Editing a helical minibinder against a DinB family protein

A tryptophan set among leucine, methionine and phenylalanine side chains was the most distinctive residue of this site, which lay on a DinB family protein from a Chloroflexota bacterium. Nearby, a cluster of histidines offered a polar patch. The binder was a 63-residue design with two helices. All structures and effects on binding described here came from a prediction model and are presumably reasonable estimates, but none was measured.

Target sequence: MTQEADIVQQITGVLRREGSRPLDELGALMGNAAADWQRSLEAMTEAQACFHPSEGPAIATPWSGEGAKWSAKEVIGHFLFSDRSLNQMIAEMAGLPPSVQVPIVRAMGEQSAEDERQSIDELRRRLDGFFDDTRALLSSLKSKGVPKGELSFPHPVFGPLTLTEWIAFHWLHTMDHLSQINVLKSAPGYPAA

Starting binder: SRRRREIRRVIKKVKKMIKEIEEELEENEEKMSPRTRFIKYFNLQLLKDNKTFIQFFDMLLSN

Here is the predicted structure of the unmutated complex.
């Protein structure tokens, strides 16, 4: 038995803490994340968007998985597919009309070639639409009210999360991939504008 | 360090879970209900992200 919480327990604790925020605060945090994403991509050129790093930058060593050498386009494509599924799960937990008929089979590998064929302008427009959809979801939840009682759905690593804990996860996941894009801009070989 | 070994163990478990879900989908996807299929793909994408997500948080918690 360890004397202090392990990394999974520590992250779960952050999700519990951030998920205890009022829904209006979580909505504002998500809106700020969306604005930061849009600002980060605003001036990105096609060449910059297609750039693949040879390895992660020294100050952010965590990109060792399948996404470690992704271009910005691949990060955006992955984010759009993964976070649409988060919106769908949150809507289902909230008792809002779900759309669960489209499988997320294209993440990570199958989407990368298709994503690189789309221009950065097209991808920015898709992101804007997604952030609008997320804002509308949270607005609908505010109108309906957070369901009474403790509803939870299991995260495969962190265990059961409540509705607002899943919204906090959604926000932090948005920030994770924003950080990934911003770190990419500092990688060796990143093209000049 | 102890934290780096801890993270490597978690990543190894996540890789195993990914492989198991991918094998199950390859073998049984067309027999799954729409909801079961969605949950499998939902978990799969979360697991693939979780390697980077855990490392992202380790960086943040270390600062």
């Amino acid at each position: 038995m360890t004397q202090e919480a392990d990394i999974v327990q520590q992250i779960t604790g952050v999700l519990r803490r951030e998920g205890s925020r009022p829904l209006d605060e979580l909505g504002a945090l998500m809106g700020n994340a969306a604005a930061d994403w849009q600002r980060s991509l605003e001036a990105m050129t096609e060449a910059q968007a297609c750039f693949h790093p040879s390895e992660g930058p020294a100050i952010a060593t965590p990109w060792s998985g399948e996404g470690a050498k992704w271009s910005a386009k691949e990060v955006i494509g992955h984010f759009l597919f993964s976070d649409r599924s988060l919106n769908q799960m949150i809507a289902e937990m909230a008792g809002l009309p779900p759309s669960v008929q489209v499988p997320i089979v294209r993440a990570m590998g199958e989407q990368s070639a298709e994503d690189e064929r789309q221009s950065i302008d097209e991808l920015r427009r898709r992101l804007d639409g997604f952030f609008d959809d997320t804002r509308a979801l949270l607005s609908s939840l505010k109108s309906k009210g957070v369901p009474k009682g403790e509803l939870s759905f299991p995260h495969p690593v962190f265990g059961p999360l409540t509705l607002t804990e899943w919204i906090a996860f959604h926000w932090l996941h948005t920030m994770d991939h924003l950080s990934q894009i911003n770190v990419l801009k500092s990688a060796p070989g990143y093209p000049a504008a | 360090s102890r934290r780096r070994r801890e993270i490597r163990r978690v990543i190894k478990k996540v890789k195993k879970m990914i492989k198991e879900i991918e094998e199950e989908l390859e073998e049984n996807e067309e027999k799954m209900s729409p909801r079961t299929r969605f949950i499998k793909y939902f978990n799969l994408q979360l697991l693939k992200d979780n390697k980077t997500f855990i490392q992202f948080f380790d960086m943040l918690l270390s600062n």

In the starting model, the binder's second helix made most of the interface. Its Phe42 and Leu46 met the target's Trp166, its Asp49 hydrogen-bonded to the target's His78, His173 and His177, and its Phe53, Phe56 and Phe57 covered the surface around the target's Leu172 and Asp176. The first helix reached the target near its N terminus. Each variant carried two edits to the binder and was compared with the baseline, the best design up to that point.

Variant 1. F38I with Y41A was predicted to be severely damaging. Both positions lay early in the second helix, where Phe38 had rested against the target's Gln88 and Met89, and Tyr41 against its Ile104 and Val105. Ile38 found no lasting partner, Ala41 kept only Ile104, and the binder's Phe42 lost touch with Trp166. The smaller side chains probably could not span the gap that the rings had filled, though the cost could not be divided between them.

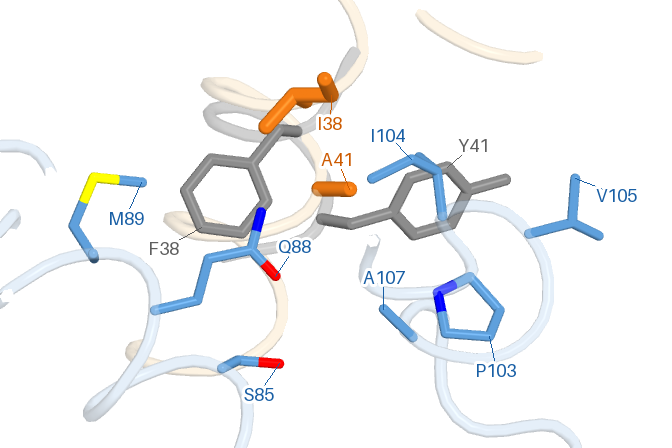
F38I and Y41A beside the target's Gln88, Met89, Ile104 and Val105, with old side chains in gray, new ones in orange and target residues in blue. In every panel, a dashed line is a polar contact in that particular model; only those that persist from model to model count as bonds in the text.

Variant 2. With Y41E and F56L, predicted affinity decreased. Glu41 only grazed the target's Ile104 through Ala107, a charged group being an unlikely substitute for a ring against nonpolar side chains. Late in the second helix, Phe56 had covered the target's Trp63, Met175, Asp176 and Ser179, whereas leucine reached only Asp176. The binder's Ile11 and Gln55 picked up Trp63, evidently without making up the difference.

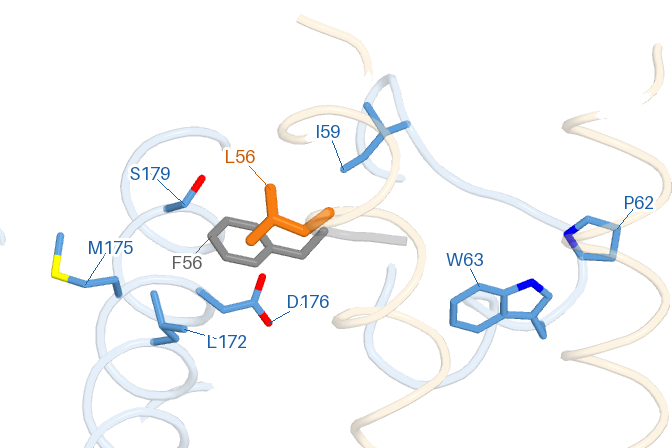
F56L with the target's Trp63, Met175, Asp176 and Ser179.

Variant 3. The calculation disfavored F42I with N50Y. Phe42 had stretched from the target's Ser85, Leu86 and Met89 across to its Phe153 and Trp166, and isoleucine retained the former group but neither aromatic partner. Midway along the helix, Tyr50 kept the asparagine's contact with the target's Val157 and added Phe158. The lost ring contacts seemed the likelier cause, although the tyrosine may have carried a cost of its own.

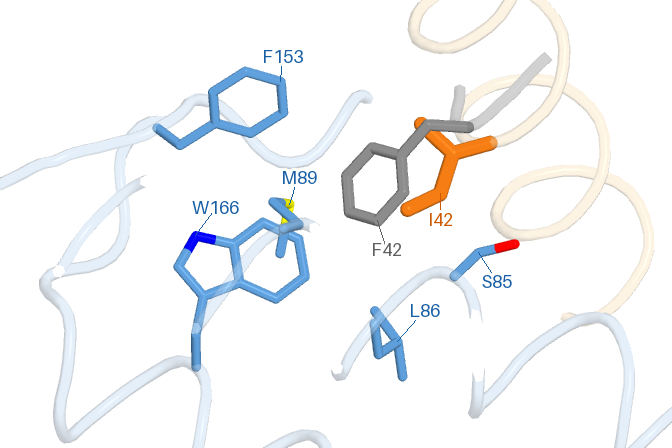
F42I among the target's Ser85, Leu86, Met89, Phe153 and Trp166.

Variant 4. V10T and F38P made the modelled interaction weaker. In the first helix, Val10 had leaned on the target's Val8, which the more polar threonine merely brushed. Pro38 gave up the target's Gln88 and Met89, and the salt bridge from the binder's Arg35 to the target's Glu92 disappeared. Proline lacks both the reach of phenylalanine and a backbone NH, so it may have unsettled this turn as well as stripping its contacts.

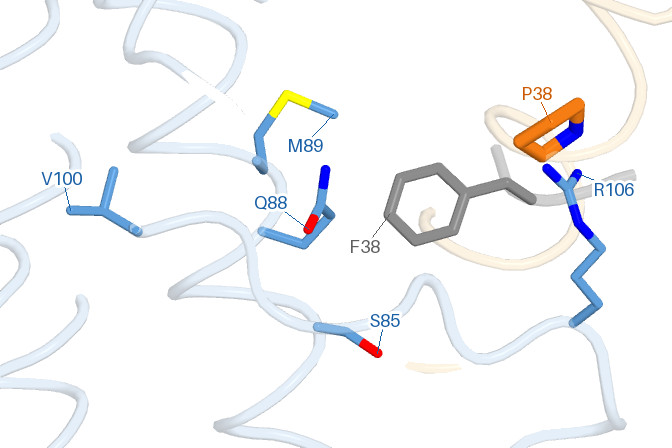
F38P near the target's Ser85, Gln88 and Met89.

Variant 5. E6F with Q45H was far inferior by the score. The binder's Glu6 had sat near the like-charged Asp6 of the target while hydrogen-bonding to the backbone of the target's Ile7. Phenylalanine removed both the repulsion and the bond, and lay against the target's Glu4 and Asp6. In the second helix, Gln45 had touched the target's Ser82 and hydrogen-bonded to Ser85; histidine exchanged these for Phe81. The rigid imidazole may have fitted poorly, but either edit could have contributed.

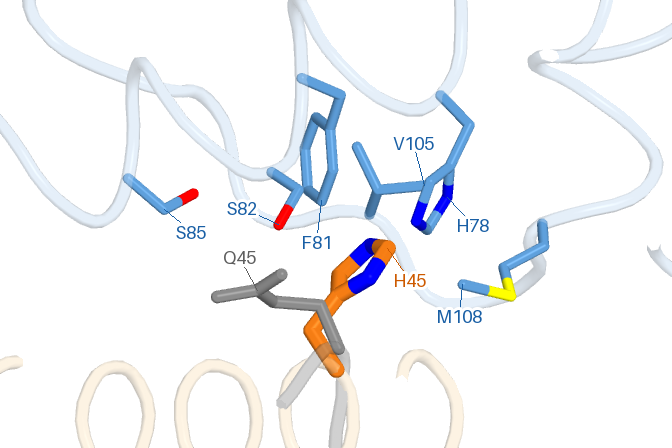
Q45H beside the target's Phe81, Ser82 and Ser85.

Variant 6. Predicted affinity fell sharply with L47I and I54Y. Ile47 met the target's Pro156 just as leucine had. Ile54 had rested on the target's Ile7 and Ile11, while tyrosine kept Ile11 and traded Ile7 for Phe158. The binder's Lys48 also left the target's Met108 for a salt bridge with Glu66. These exchanges hardly explained so large a drop; crowding by the tyrosine and the lower helix propensity of isoleucine were both possibilities.

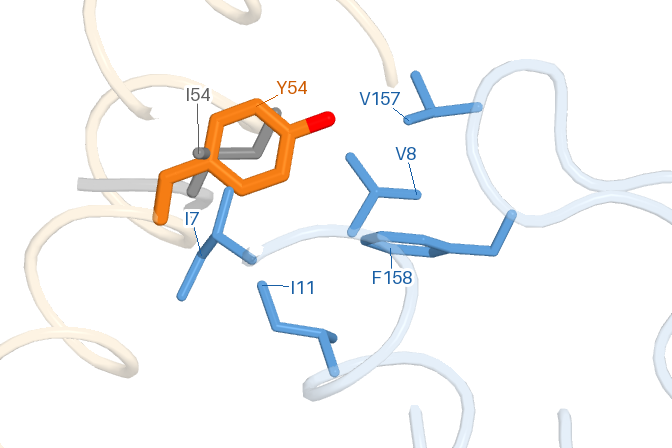
I54Y with the target's Ile7, Ile11 and Phe158.

Variant 7. The pairing of E6H and N43L was predicted to be damaging. His6 made no persistent contact, giving up the glutamate's hold on the target's Asp6 and Ile7. Leu43, in the second helix, touched the target's Pro156 as asparagine had, so its extra nonpolar surface found no new partner. The binder's Ile39 lost the target's Phe153 and its Arg3 lost the target's Ile7, leaving the cause open among several small changes.

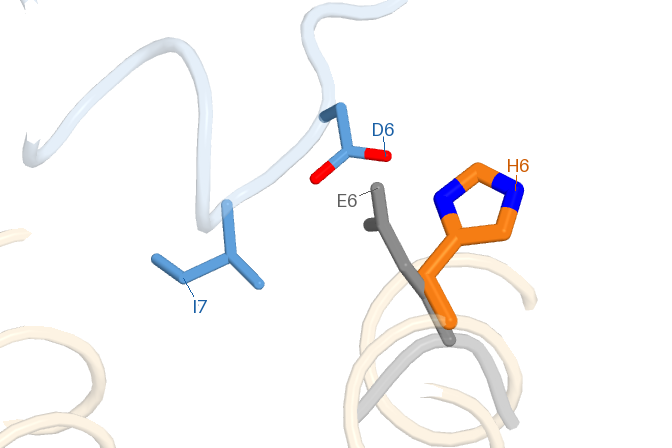
E6H next to the target's Asp6 and Ile7.

Variant 8. M17E with F53M was predicted to be tolerated, scoring about level with the baseline, which stayed in place. Position 17, in the first helix, only skimmed the target's Pro156 with either side chain. Met53 kept the target's Phe169, His173 and Asp176 but let go of Phe158 and Leu172, while the binder's Gln55 gained a hydrogen bond to the target's Thr61. A long, flexible nonpolar chain could apparently do much of the ring's work here.

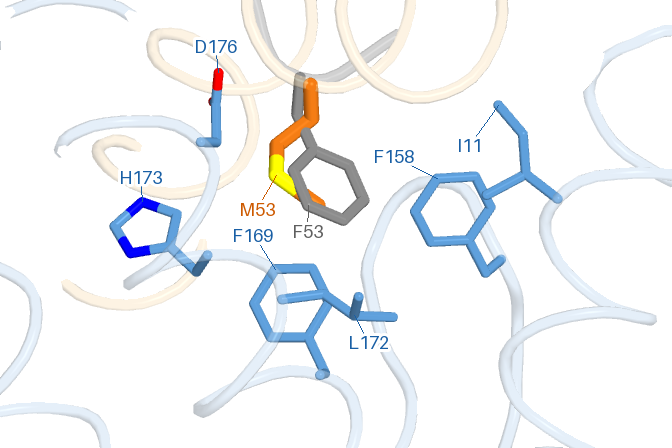
F53M among the target's Phe158, Phe169, Leu172, His173 and Asp176.

Variant 9. K51P with T52G was favored by the calculation and became the baseline. Lys51 had been in only glancing contact with the target's loop at Pro62 and Gly65, and Pro51 likewise just skimmed Pro62. Gly52 gave up most of the threonine's contact with the target's Trp63. The only gain, between the binder's Phe38 and the target's Ser85, had also appeared in disfavored variants, so contacts did not explain the result. Proline and glycine usually destabilize a helix; together they may have allowed a bend that suited this surface.

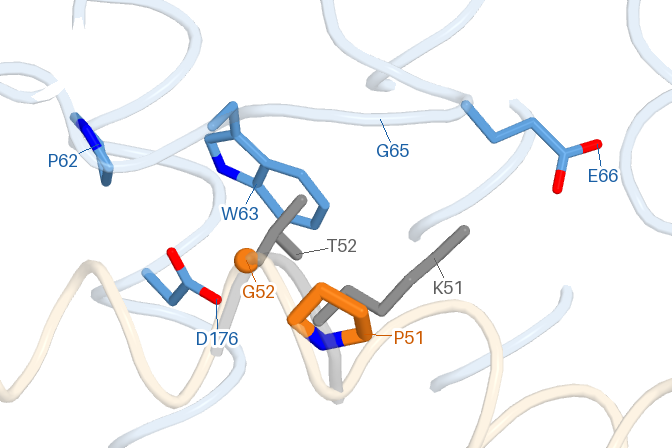
K51P and T52G beside the target's Pro62, Trp63, Gly65 and Asp176.

Variant 10. L46F and L47I, added to the new baseline, were strongly disfavored by the calculation. Leu46 had nestled among the target's His155, Pro156, Trp166 and Phe169, with Leu47 also against Pro156. The model could not place this variant reliably, so no new contacts could be read. A phenyl ring may have been too bulky for the pocket, but L47I had now figured in two large predicted losses and was equally suspect.

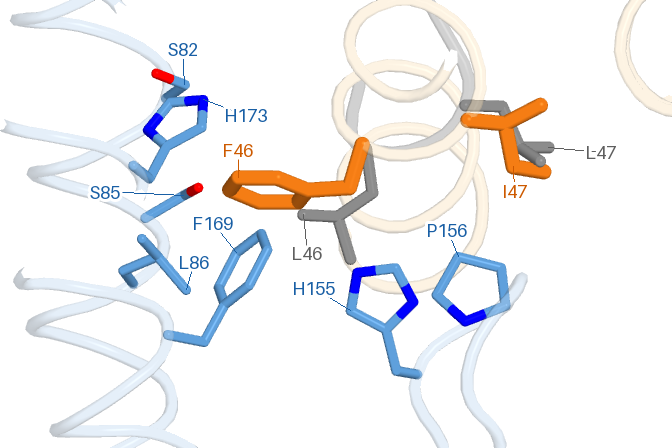
L46F and L47I near the target's His155, Pro156 and Phe169.

Variant 11. The modelled interaction got weaker with Y41R and F42N. Arg41 did not hold the tyrosine's contact with the target's Ile104. Asn42 came only loosely near the target's Ser85 and Met89 and abandoned Leu86, Phe153 and Trp166. A short polar amide presumably left that hydrophobic patch uncovered, in keeping with the loss of aromatic partners seen with isoleucine.

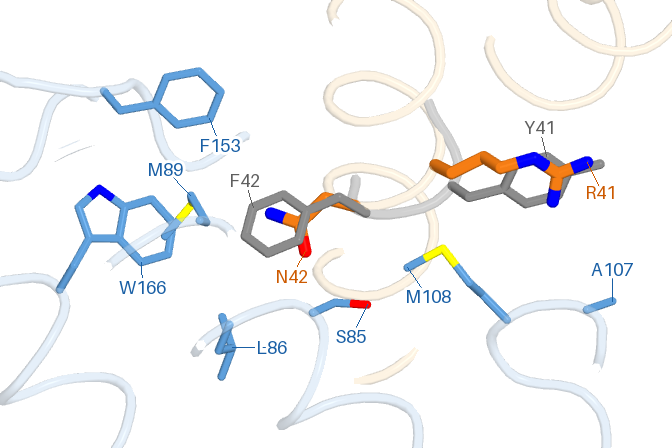
F42N and Y41R with the target's Ser85, Leu86, Met89, Phe153 and Trp166.

Variant 12. E29D with Q45K was inferior by the score. Glu29, at the end of the first helix, had scarcely reached the target's Ile104, and the shorter aspartate had no regular partner. In this baseline Gln45 lay against the target's Phe81 and Ser82, and lysine kept both, although the binder's Asp49 lost its close fit against the target's His78. A positive charge may have been unwelcome beside Phe81, but the contacts offered little firm explanation.

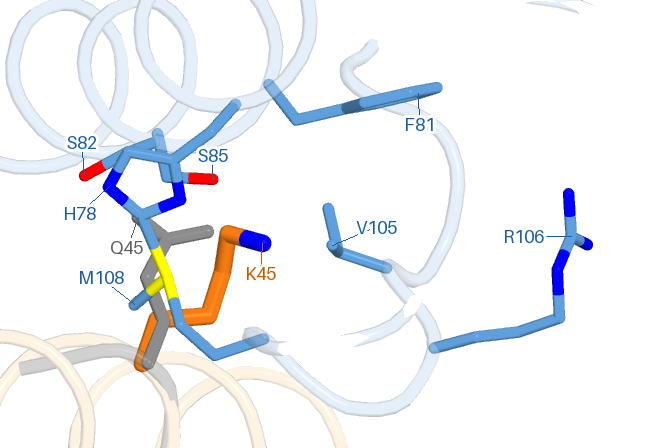
Q45K beside the target's His78, Phe81 and Ser82.

Variant 13. L44D with L61P was predicted to be highly damaging. Leu44, in the second helix, had no consistent contact with the target, and Leu61, near the binder's C terminus, had touched the target's Gln10. The variant's position on the target was too uncertain to interpret. The harm may have been to the binder's own fold, since aspartate is a poor replacement for a helical leucine and proline could have broken the last turn.

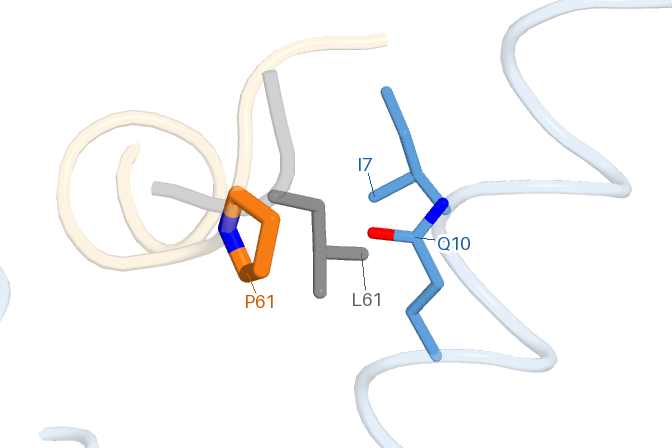
L61P near the target's Ile7 and Gln10.

Variant 14. E6T and L61F left predicted affinity essentially unchanged, and neither was carried forward. Thr6 lost the glutamate's contacts with the target's Asp6 and Ile7, and the binder's Arg3 lost its hydrogen bond to the target's Gln10. Phe61 kept Gln10 and spread onto the target's Ile7, Ile11 and Val14. The added nonpolar contact may have offset the losses, or neither may have mattered much. Either way, Glu6 was not indispensable.

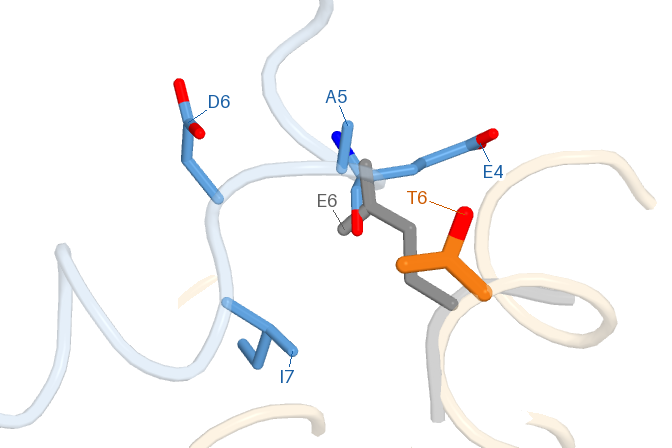
E6T beside the target's Glu4, Asp6 and Ile7.

Variant 15. With L46M and F56L, the modelled interaction became much weaker. Met46 kept the target's His155, Pro156 and Phe169 but exchanged Trp166 for Leu86. Leu56 hovered near the target's Leu172 and Asp176, losing the ring's contacts with Met175 and Ser179, and the binder's Phe53 also lost Asp176. As in variant 2, leucine seemed too small for position 56, and the methionine's departure from the tryptophan may have added to the cost.

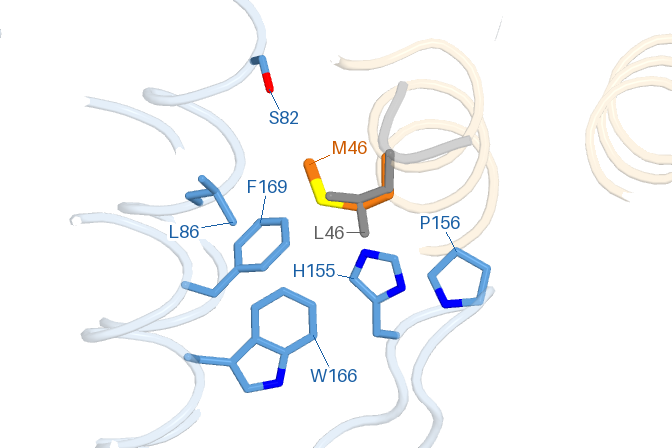
L46M among the target's Leu86, His155, Pro156, Trp166 and Phe169.

Variant 16. Q45L with F57M was predicted to be advantageous, and both edits joined the baseline. Leu45 met the same target residues as glutamine, Phe81 and Ser82, and Met57 met the same ones as phenylalanine, the target's Ile11, Val14 and Leu172. With no new partners, the contacts alone did not account for the gain. Leucine might have suited the face of Phe81 better than the more polar glutamine, histidine or lysine, and flexible methionine might have settled more easily among aliphatic side chains. Neither edit was tested alone.

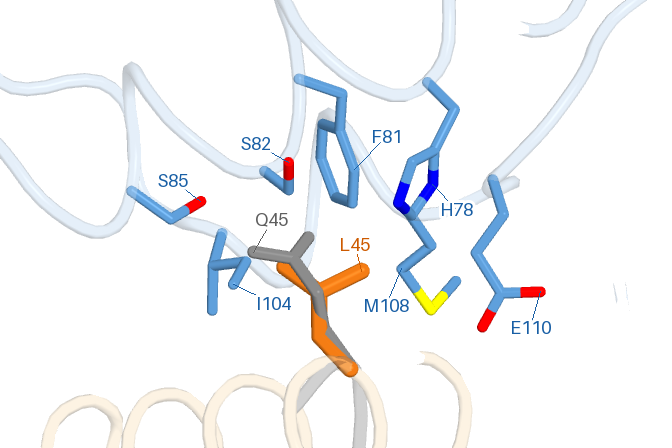
Q45L with the target's Phe81, Ser82 and Ser85.

Variant 17. Predicted affinity decreased steeply with F42L and M57Y. Phe42 had been touching the target's Ser85, Leu86, Met89, Ile104, Phe153 and Trp166, of which leucine retained only Met89. Tyr57 kept the target's Ile11 and Leu172 but lost Val14, and it brought a hydroxyl into nonpolar surroundings. Every replacement at position 42 had lost the aromatic partners, which made F42L a likely contributor, though the tyrosine could have shared the blame.

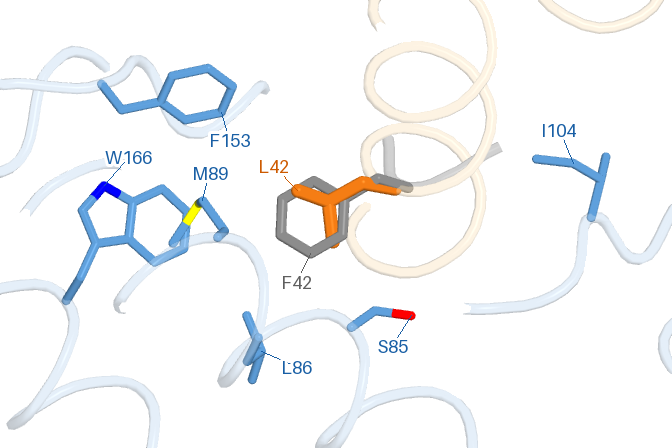
F42L among the target's Leu86, Met89, Ile104, Phe153 and Trp166.

The best design overall was variant 16, which carried Q45L, K51P, T52G and F57M. It was far superior to the starting design by the score, and its interface was modelled with confidence.

Final binder: SRRRREIRRVIKKVKKMIKEIEEELEENEEKMSPRTRFIKYFNLLLLKDNPGFIQFMDMLLSN

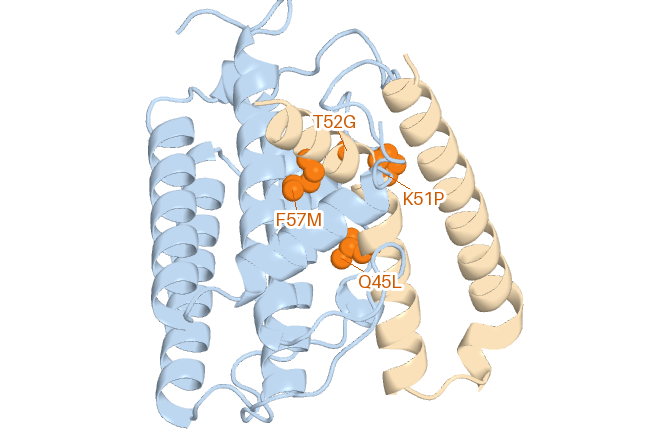
The final complex, with the target in pale blue, the binder in pale orange and the side chains that differ from the start as orange spheres.

The predictions favored a binder whose second helix presented large nonpolar side chains to this target. The best supported was Phe42, reaching the target's Phe153 and Trp166, flanked by aromatic rings at binder positions 38 and 41 over the target's Met89 and Ile104. They also favored keeping Leu46 and Leu47 against the target's Pro156 region, Ile54 against its Ile11, and Phe56 over its Met175, Asp176 and Ser179. Binder position 53 accepted phenylalanine or methionine. The binder's Asp49 still hydrogen-bonded to the target's His78 and His173 in the final model, but it was never edited, so its importance remained untested.

The predicted gains came as pairs: Pro51 with Gly52 facing the target's Pro62 loop, and Leu45 with Met57 against nonpolar surfaces. The calculation disfavored variants that took the ring from binder positions 38, 41, 42 or 56, altered the leucines at 46 or 47, put histidine or lysine at 45, put tyrosine at 54 or 57, or placed proline at 38 or 61. Because edits always came in pairs, these preferences were inferences, firmest where different variants agreed.